Mutating a nanobody against 5-aminolevulic acid synthase

The target is 5-aminolevulic acid synthase from Falsigemmobacter.

Target sequence: MKPFVAALALGLMTLSPLQAQEVRGKTYRLGAQAVTVYDHAFLNAEEKATLDLVATNEQALALFVTKPGRYSAMAVSPDDGFIRGGQPVPSAIALSDLESRDAARAAVLKDCNAARKGKKDCLLVLEVAPSS

Starting nanobody, numbered sequentially along the chain: QVQLQESGGGLVQAGGSLRLSCKASGISSSLALMTWYRQAPGKERELVALILDALGERTVDSVKGRFTISRDNVQNTVYLEMNNLKPEDTAVYYCNAAEYSSYPDYWGQGTQVTVSS

Here is the predicted structure of the unmutated complex.
Amino acid sequence: MKPFVAALALGLMTLSPLQAQEVRGKTYRLGAQAVTVYDHAFLNAEEKATLDLVATNEQALALFVTKPGRYSAMAVSPDDGFIRGGQPVPSAIALSDLESRDAARAAVLKDCNAARKGKKDCLLVLEVAPSS
Amino acid sequence: QVQLQESGGGLVQAGGSLRLSCKASGISSSLALMTWYRQAPGKERELVALILDALGERTVDSVKGRFTISRDNVQNTVYLEMNNLKPEDTAVYYCNAAEYSSYPDYWGQGTQVTVSS
Repeated sequence: MKPFVAALALGLMTLSPLQAQEVRGKTYRLGAQAVTVYDHAFLNAEEKATLDLVATNEQALALFVTKPGRYSAMAVSPDDGFIRGGQPVPSAIALSDLESRDAARAAVLKDCNAARKGKKDCLLVLEVAPSS
Repeated sequence: QVQLQESGGGLVQAGGSLRLSCKASGISSSLALMTWYRQAPGKERELVALILDALGERTVDSVKGRFTISRDNVQNTVYLEMNNLKPEDTAVYYCNAAEYSSYPDYWGQGTQVTVSS
């Protein structure tokens, strides 16, 4: 292919996380929490609106935060999503009150990947952490 | 404009059960977040339970195991099933809701729950 040289130059960057639907998180400060939303392209409008509500509404955030100083996360399979037909998708995993950011990430990714029906690895869609 | 109407309150003996309903009307999209609060005489309003669409639901520790929140998206109604009621559950119970595309909260007028000893 004539764009072969451009593909080689972009191959590391375009075939890496930026093109494989990895997105940078957007972080909101909400009360004593930092809430990070990953707005992946595979999310539908309802799913995106739900994550935005959690990140901007302290009452919705109370679903995840029961103890100060703890960490929460949510992981979703790109093939499954987390809302279908107005119903929760079982492979979407949210866990609250974990001891660290790394523990929360690892736990939700492990459980989501164990439950997913598709072949694509689960991705983080939401993280909650104490703000500084 | 969104309107919320609570019902199902009343007088009940300790140990008894009640089911509260909150029916929404005038909505332009699905309600994303529905929450029950209560306010006892001389106290501040406190969270009781919430349900956020397909993410899940939560009840506060003081009612965990006794109260259950649920919703019917076809009827745009949220329920609070209250079992093993205690005198300290006596309060006005309020429904609160938010739509996906709007962040203003909507409040119902409240329904009285009185638990006699």

Every structure and binding effect described here is computed rather than measured.

Could isoleucine in place of the binder's Leu33, phenylalanine in place of Gly56 and alanine in place of Tyr100 weaken the interaction?

Result: Yes, it likely weakens greatly. In the starting design, Leu33 rests against target Gln59 and Ala60, while Tyr100 lies against target Glu46, Ala49 and Thr50 and hydrogen-bonds to Glu46. This candidate cannot be placed reliably, and no single mutation can be blamed. The starting design remains the parent, the best so far, on which candidates are built.

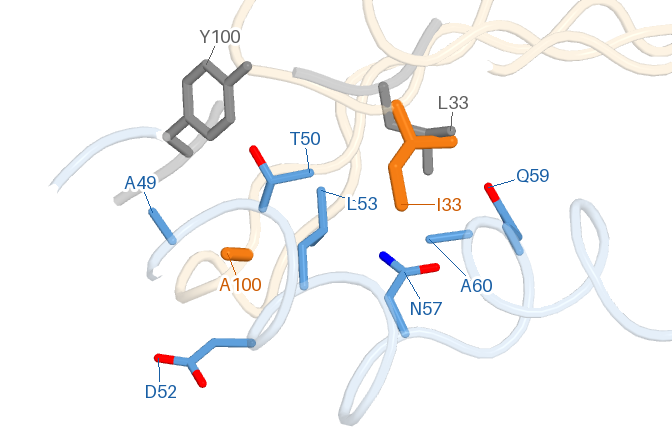
Ala100 and Ile33 are overlaid on the parent's pose near target Ala49, Thr50, Gln59 and Ala60, with old side chains gray, new ones orange and target residues blue. In every panel, a dashed line is a polar contact in that particular model; the text goes by what most predictions agree on, which may be fewer bonds.

How would binding shift with glycine in place of both Ala32 and Ala54, and aspartate in place of Tyr103?

Result: It would probably not shift, so the parent stays. Binder positions 32 and 103 give up only glancing contacts, and Gly54 skims the target loop around Ile83. Some contacts with target Gln59 and Ala62 disappear, perhaps offset by Tyr100 reaching target Leu53.

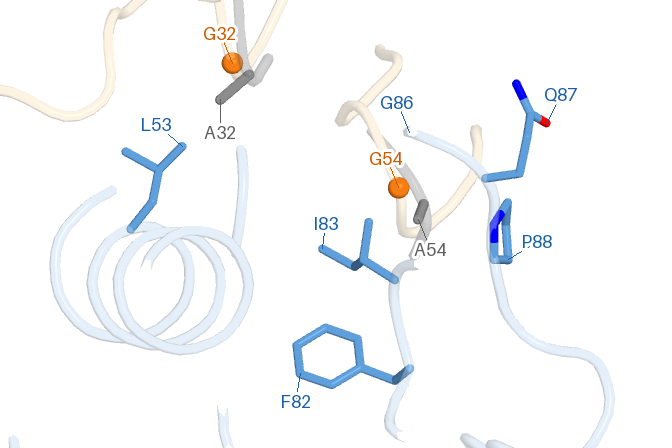
Gly54 and Gly32 appear with target Leu53, Phe82, Ile83 and Pro88.

Suppose our budget covers only improvements. Does a candidate with arginine in place of Leu55, glutamate in place of Asn96 and glutamine in place of Asp105 qualify?

Result: It doesn't; predicted binding falls sharply, and no dependable pose emerges. Leu55 in CDR2 sits among the target's nonpolar Leu63, Phe64, Met74 and Phe82, where a charge is plausibly costly. The mutations beside target Gln59 may also contribute.

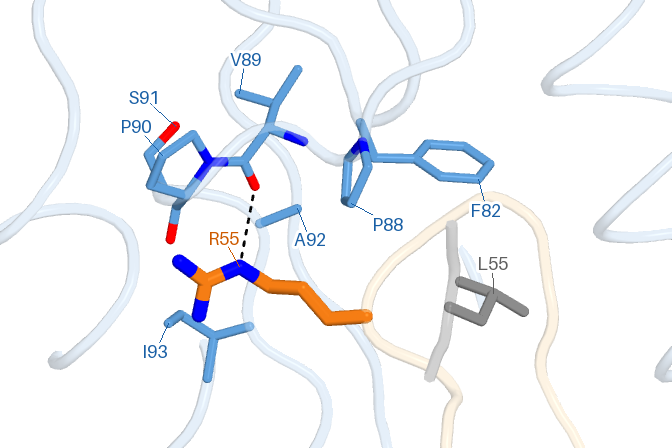
Arg55 appears with target Phe82, Pro88 and Ala92.

Isoleucine in place of Ala98: good idea or bad idea for binding?

Result: Good idea; predicted affinity rises greatly, and this becomes the parent. Alanine at this CDR3 position makes no lasting contact, whereas isoleucine just reaches target Leu53, Asn57 and Gln59, perhaps filling a gap. Binder Asn96 takes over from Asp105 in hydrogen-bonding to Gln59, and CDR2 gains contact with target Ile83 and Gln87.

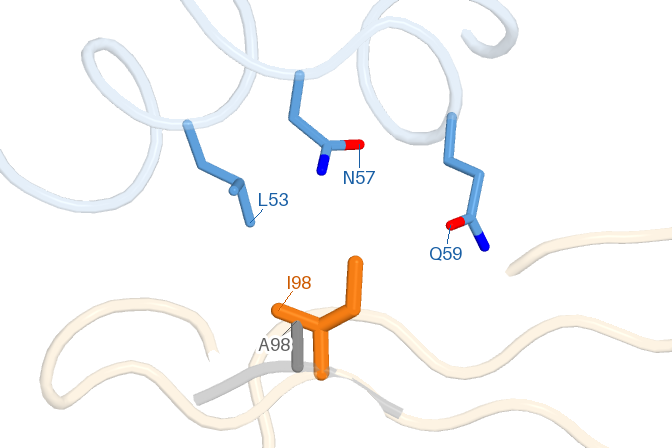
Ile98 appears with target Leu53, Asn57 and Gln59.

If we skipped leucine in place of Asp53, would we miss a better binder?

Result: No, it should bind about the same, and the parent stays. Leucine removes a negative charge near target Glu46, but contact with target Ile83 is lost and binder Ala54 leaves target Gln87 and Pro88. These effects may cancel.

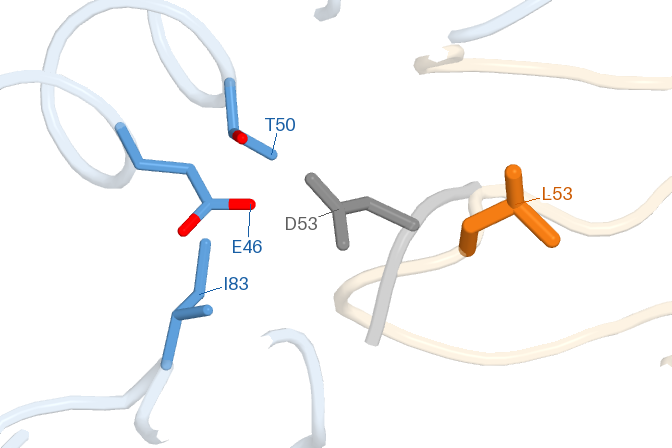
The binder's new Leu53 appears with target Glu46, Thr50 and Ile83.

Could isoleucine in place of Leu52, glycine in place of Ala54 and valine in place of Leu55 weaken the interaction?

Result: Unlikely; they should strengthen it, and all three carry forward. Ile52 trades target Thr50 for Ala60 while keeping Leu63. Val55 also leaves Thr50 but holds the nonpolar patch, Gly54 lies lightly along the target, and binder Ser30 gains a hydrogen bond to target Glu46. A slimmer CDR2 may seat better, though the credit cannot be divided.

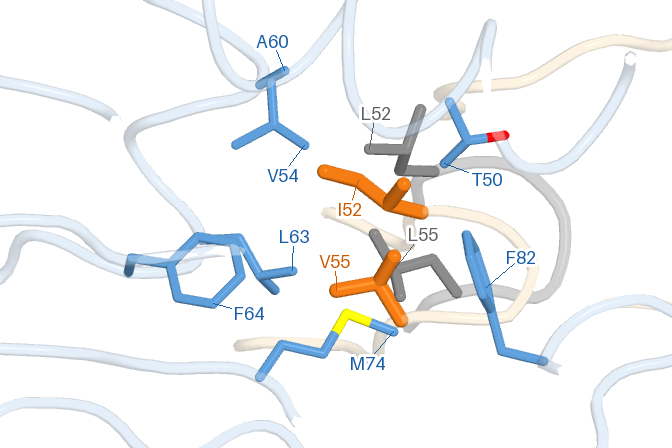
Val55 and Ile52 appear with target Ala60, Leu63, Phe64, Met74 and Phe82.

How would binding shift with lysine in place of Ser30, alanine in place of Asp53 and tyrosine in place of Arg58?

Result: It would likely weaken a great deal. Lys30 forms a salt bridge with target Glu46, but Tyr58 lacks arginine's hydrogen bond to the backbone of target Ala62, and binder Thr35 and Asn96 lose theirs to target Gln59. Together these losses may outweigh the new charge pair.

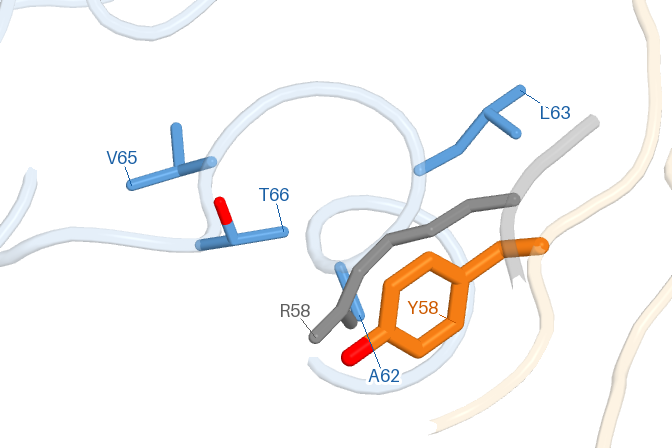
Tyr58 appears with target Ala62, Leu63, Val65 and Thr66.

If only stronger binders earn a place, does phenylalanine in place of Gly56 qualify on its own?

Result: It doesn't; computed binding drops steeply. The ring settles against target Leu63, Met74 and Phe82, while binder Val55 shifts from Leu63 toward target Ile83 and Pro88, and Ile52 leaves target Ala60. The ring seems to compete for a patch its neighbor already fills.

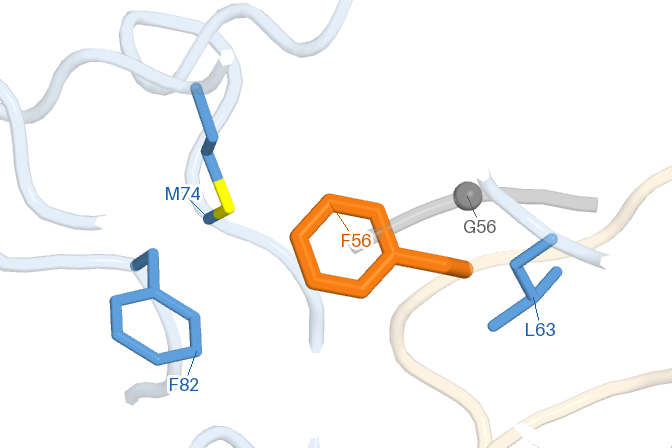
Phe56 appears with target Leu63, Met74 and Phe82.

Is tyrosine in place of Gly54 a good or bad idea?

Result: Bad idea; predicted binding is far weaker. Glycine only brushes the target, whereas tyrosine presses against target Ile83, Gly86, Gln87 and Pro88. It hydrogen-bonds to the Gly86 backbone, but the binder's framework Asn73 loses its own bond there. The added bulk may disturb how CDR2 sits.

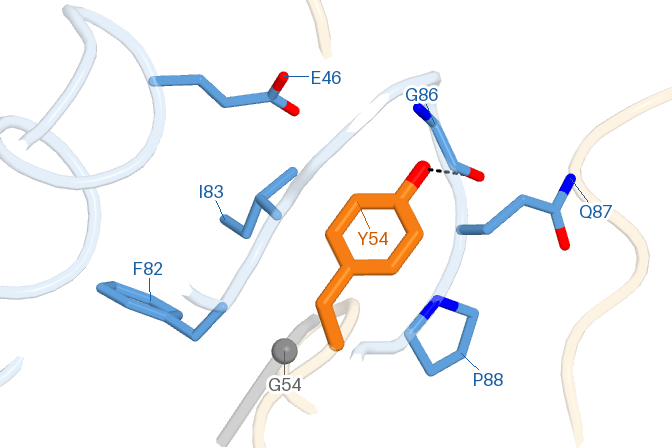
Tyr54 appears with target Ile83, Gly86, Gln87 and Pro88.

Would leaving out aspartate in place of Gly54 mean missing a better binder?

Result: No, leave it out; binding is expected to decline severely. With no trustworthy pose, we can only infer that a charged side chain fits poorly beside target Met74, Phe82 and Ile83.

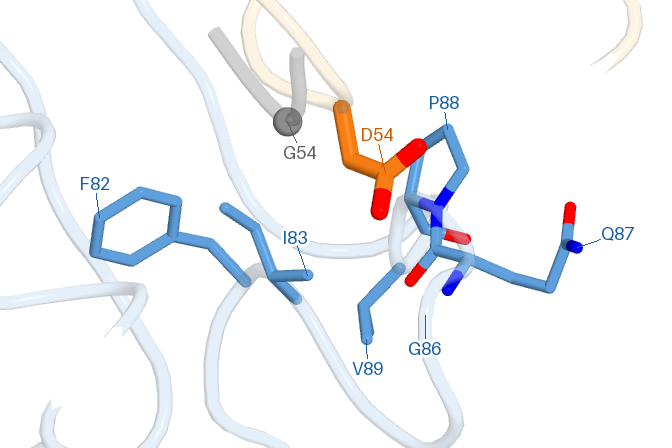
Asp54 is overlaid on the parent's pose near target Phe82, Ile83 and Pro88.

Could glutamate in place of Gly54 weaken the interaction?

Result: Yes, it likely weakens it greatly. Glutamate hydrogen-bonds to the backbone of target Arg84 and Gly86, but Val55 loses target Phe64 and Met74, and Asn73 again loses its bond. New polar contacts apparently cannot repay the disrupted fit.

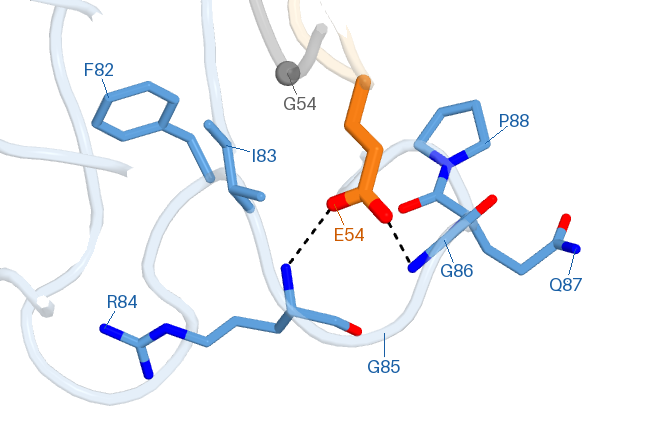
Glu54 appears with target Ile83, Arg84 and Gly86.

How would binding shift if the binder took on lysine in place of Ser101?

Result: It would probably hold level, and serine stays. Neither side chain at this CDR3 position keeps in touch with the target, so the charge has no evident partner.

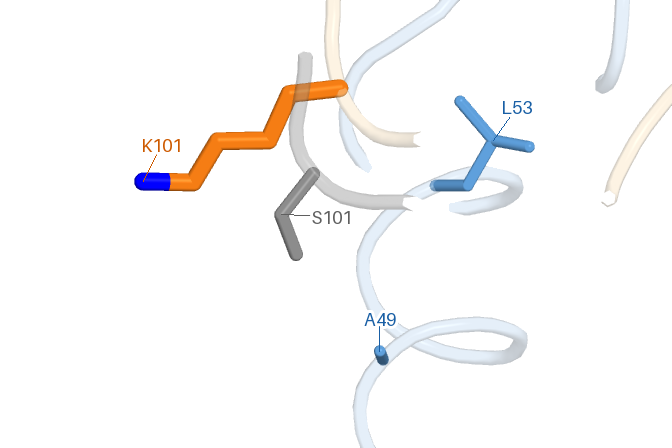
Lys101 appears with target Ala49 and Leu53.

Does a candidate with isoleucine in place of Leu50, asparagine in place of Gly54 and glycine in place of Asn96 qualify as an improvement?

Result: It doesn't; modelled binding is far poorer, with no convincing pose. The mutations alter a side chain lying against target Ala62 and Leu63, enlarge position 54 and remove a hydrogen-bond partner of target Gln59. Any of these could matter.

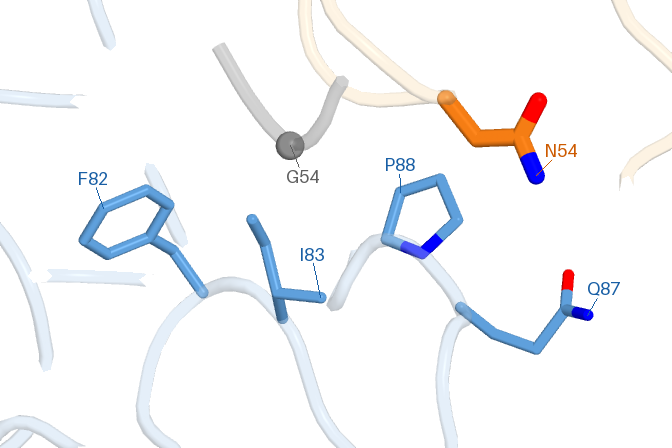
Asn54 is overlaid on the parent's pose near target Phe82, Ile83, Gln87 and Pro88.

Phenylalanine in place of Ile52: good idea or bad?

Result: Bad idea; predicted affinity falls a long way. The ring keeps target Ala60 and Leu63 and adds target Thr50, Leu53 and Val54. The contacts do not explain the loss, though crowding against this helical surface is possible.

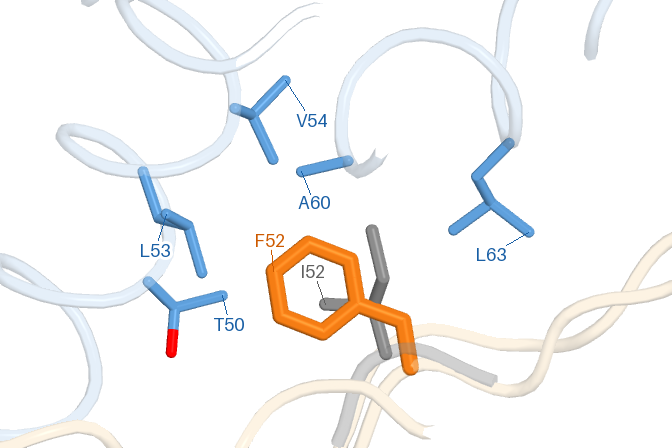
Phe52 appears with target Thr50, Leu53, Val54, Ala60 and Leu63.

If we dropped threonine in place of Gly56, would we lose a better binder?

Result: No, drop it; binding should decline sharply. Threonine grazes target Leu63 as glycine does, yet Val55 loses target Phe64 and Met74, and Ser30 its bond to target Glu46. Since phenylalanine also fares badly here, the loop may need glycine's small size or backbone freedom.

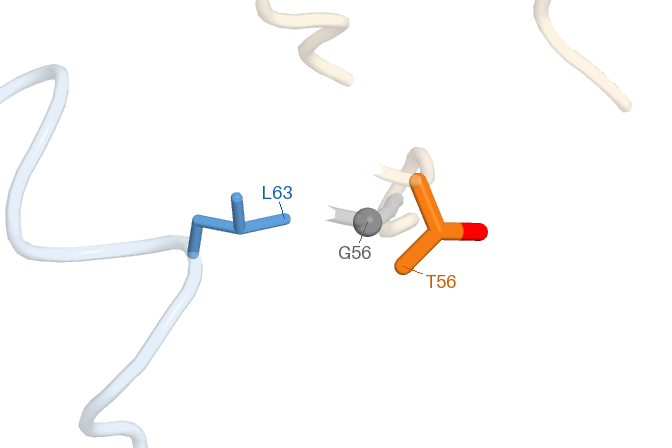
Thr56 appears with target Leu63.

Could leucine in place of Asp53 weaken the interaction in the current parent?

Result: Unlikely; it should strengthen it, and this candidate becomes the parent. Leucine removes the like charge near target Glu46 and now nestles against target Ile83. The same mutation makes no predicted difference in the earlier parent, which suggests that the reshaped CDR2 lets it find a nonpolar partner.

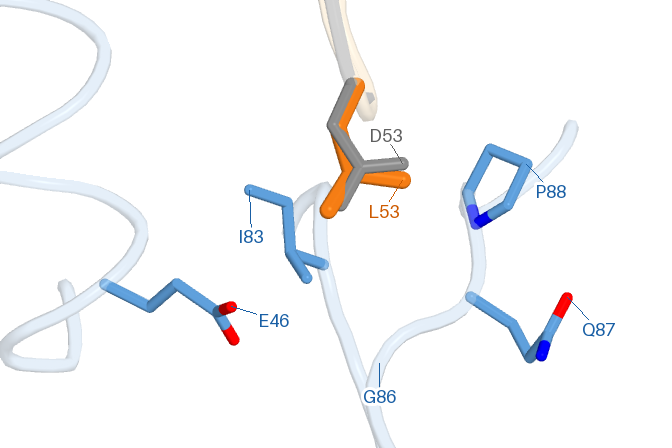
The binder's new Leu53 appears with target Glu46, Ile83 and Pro88.

How would binding shift with aspartate in place of Glu57?

Result: It would probably stay put, so glutamate remains. Both acids only skim target Leu63, and shortening the side chain leaves the charge unchanged.

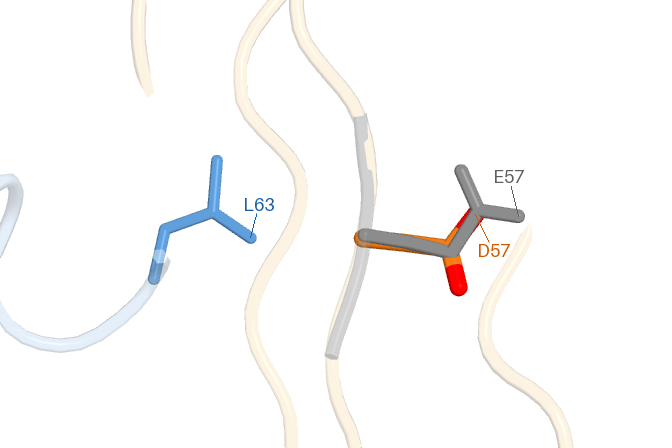
Asp57 appears with target Leu63.

With a budget only for gains, does leucine in place of Ser101 qualify?

Result: It doesn't; predicted binding is flat. Like serine and lysine, leucine finds no stable contact with the target.

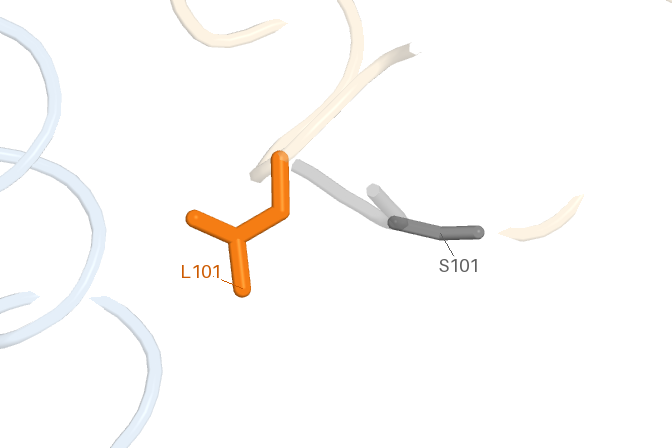
Leu101 is shown with the parent overlaid on the candidate's pose.

The best design overall is predicted to bind far better than the start. It carries isoleucine in place of Leu52, leucine in place of Asp53, glycine in place of Ala54, valine in place of Leu55 and isoleucine in place of Ala98.

Final sequence: QVQLQESGGGLVQAGGSLRLSCKASGISSSLALMTWYRQAPGKERELVALIILGVGERTVDSVKGRFTISRDNVQNTVYLEMNNLKPEDTAVYYCNAIEYSSYPDYWGQGTQVTVSS

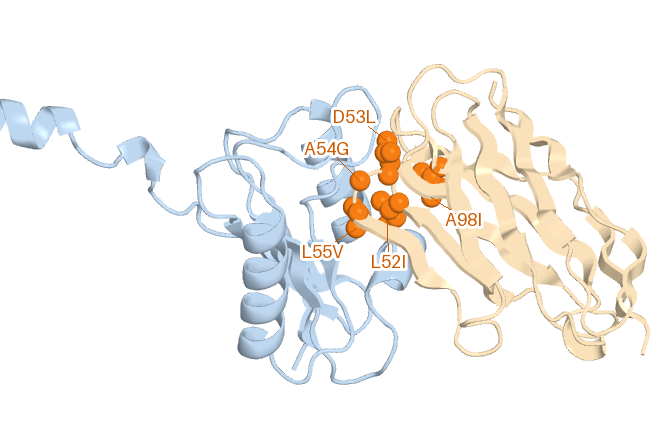
The final complex shows the target in pale blue and the binder in pale orange, with mutated side chains as orange spheres.

So what does this target want? The predictions favor aliphatic side chains in CDR2: Leu50 and Ile52 against the target helix around Leu63, Val55 among target Leu63, Phe64, Met74 and Phe82, and, in that setting, leucine at 53 against target Ile83 instead of an acid near Glu46. In CDR3 they favor Ile98 against target Leu53.

Around this core, the favored design keeps hydrogen bonds from binder Thr35 and Asn96 to target Gln59, Ser30 to target Glu46, Tyr100 and Tyr103 to target Thr50 and Asp52, and Arg58 and Asn73 to the target backbone, though none is tested alone. Binder positions 57 and 101 tolerate the mutations tried. The predictions argue against residues larger than alanine at 54, replacing Gly56, phenylalanine at 52 and, less certainly, a charge at 55, even where a mutation adds contacts of its own.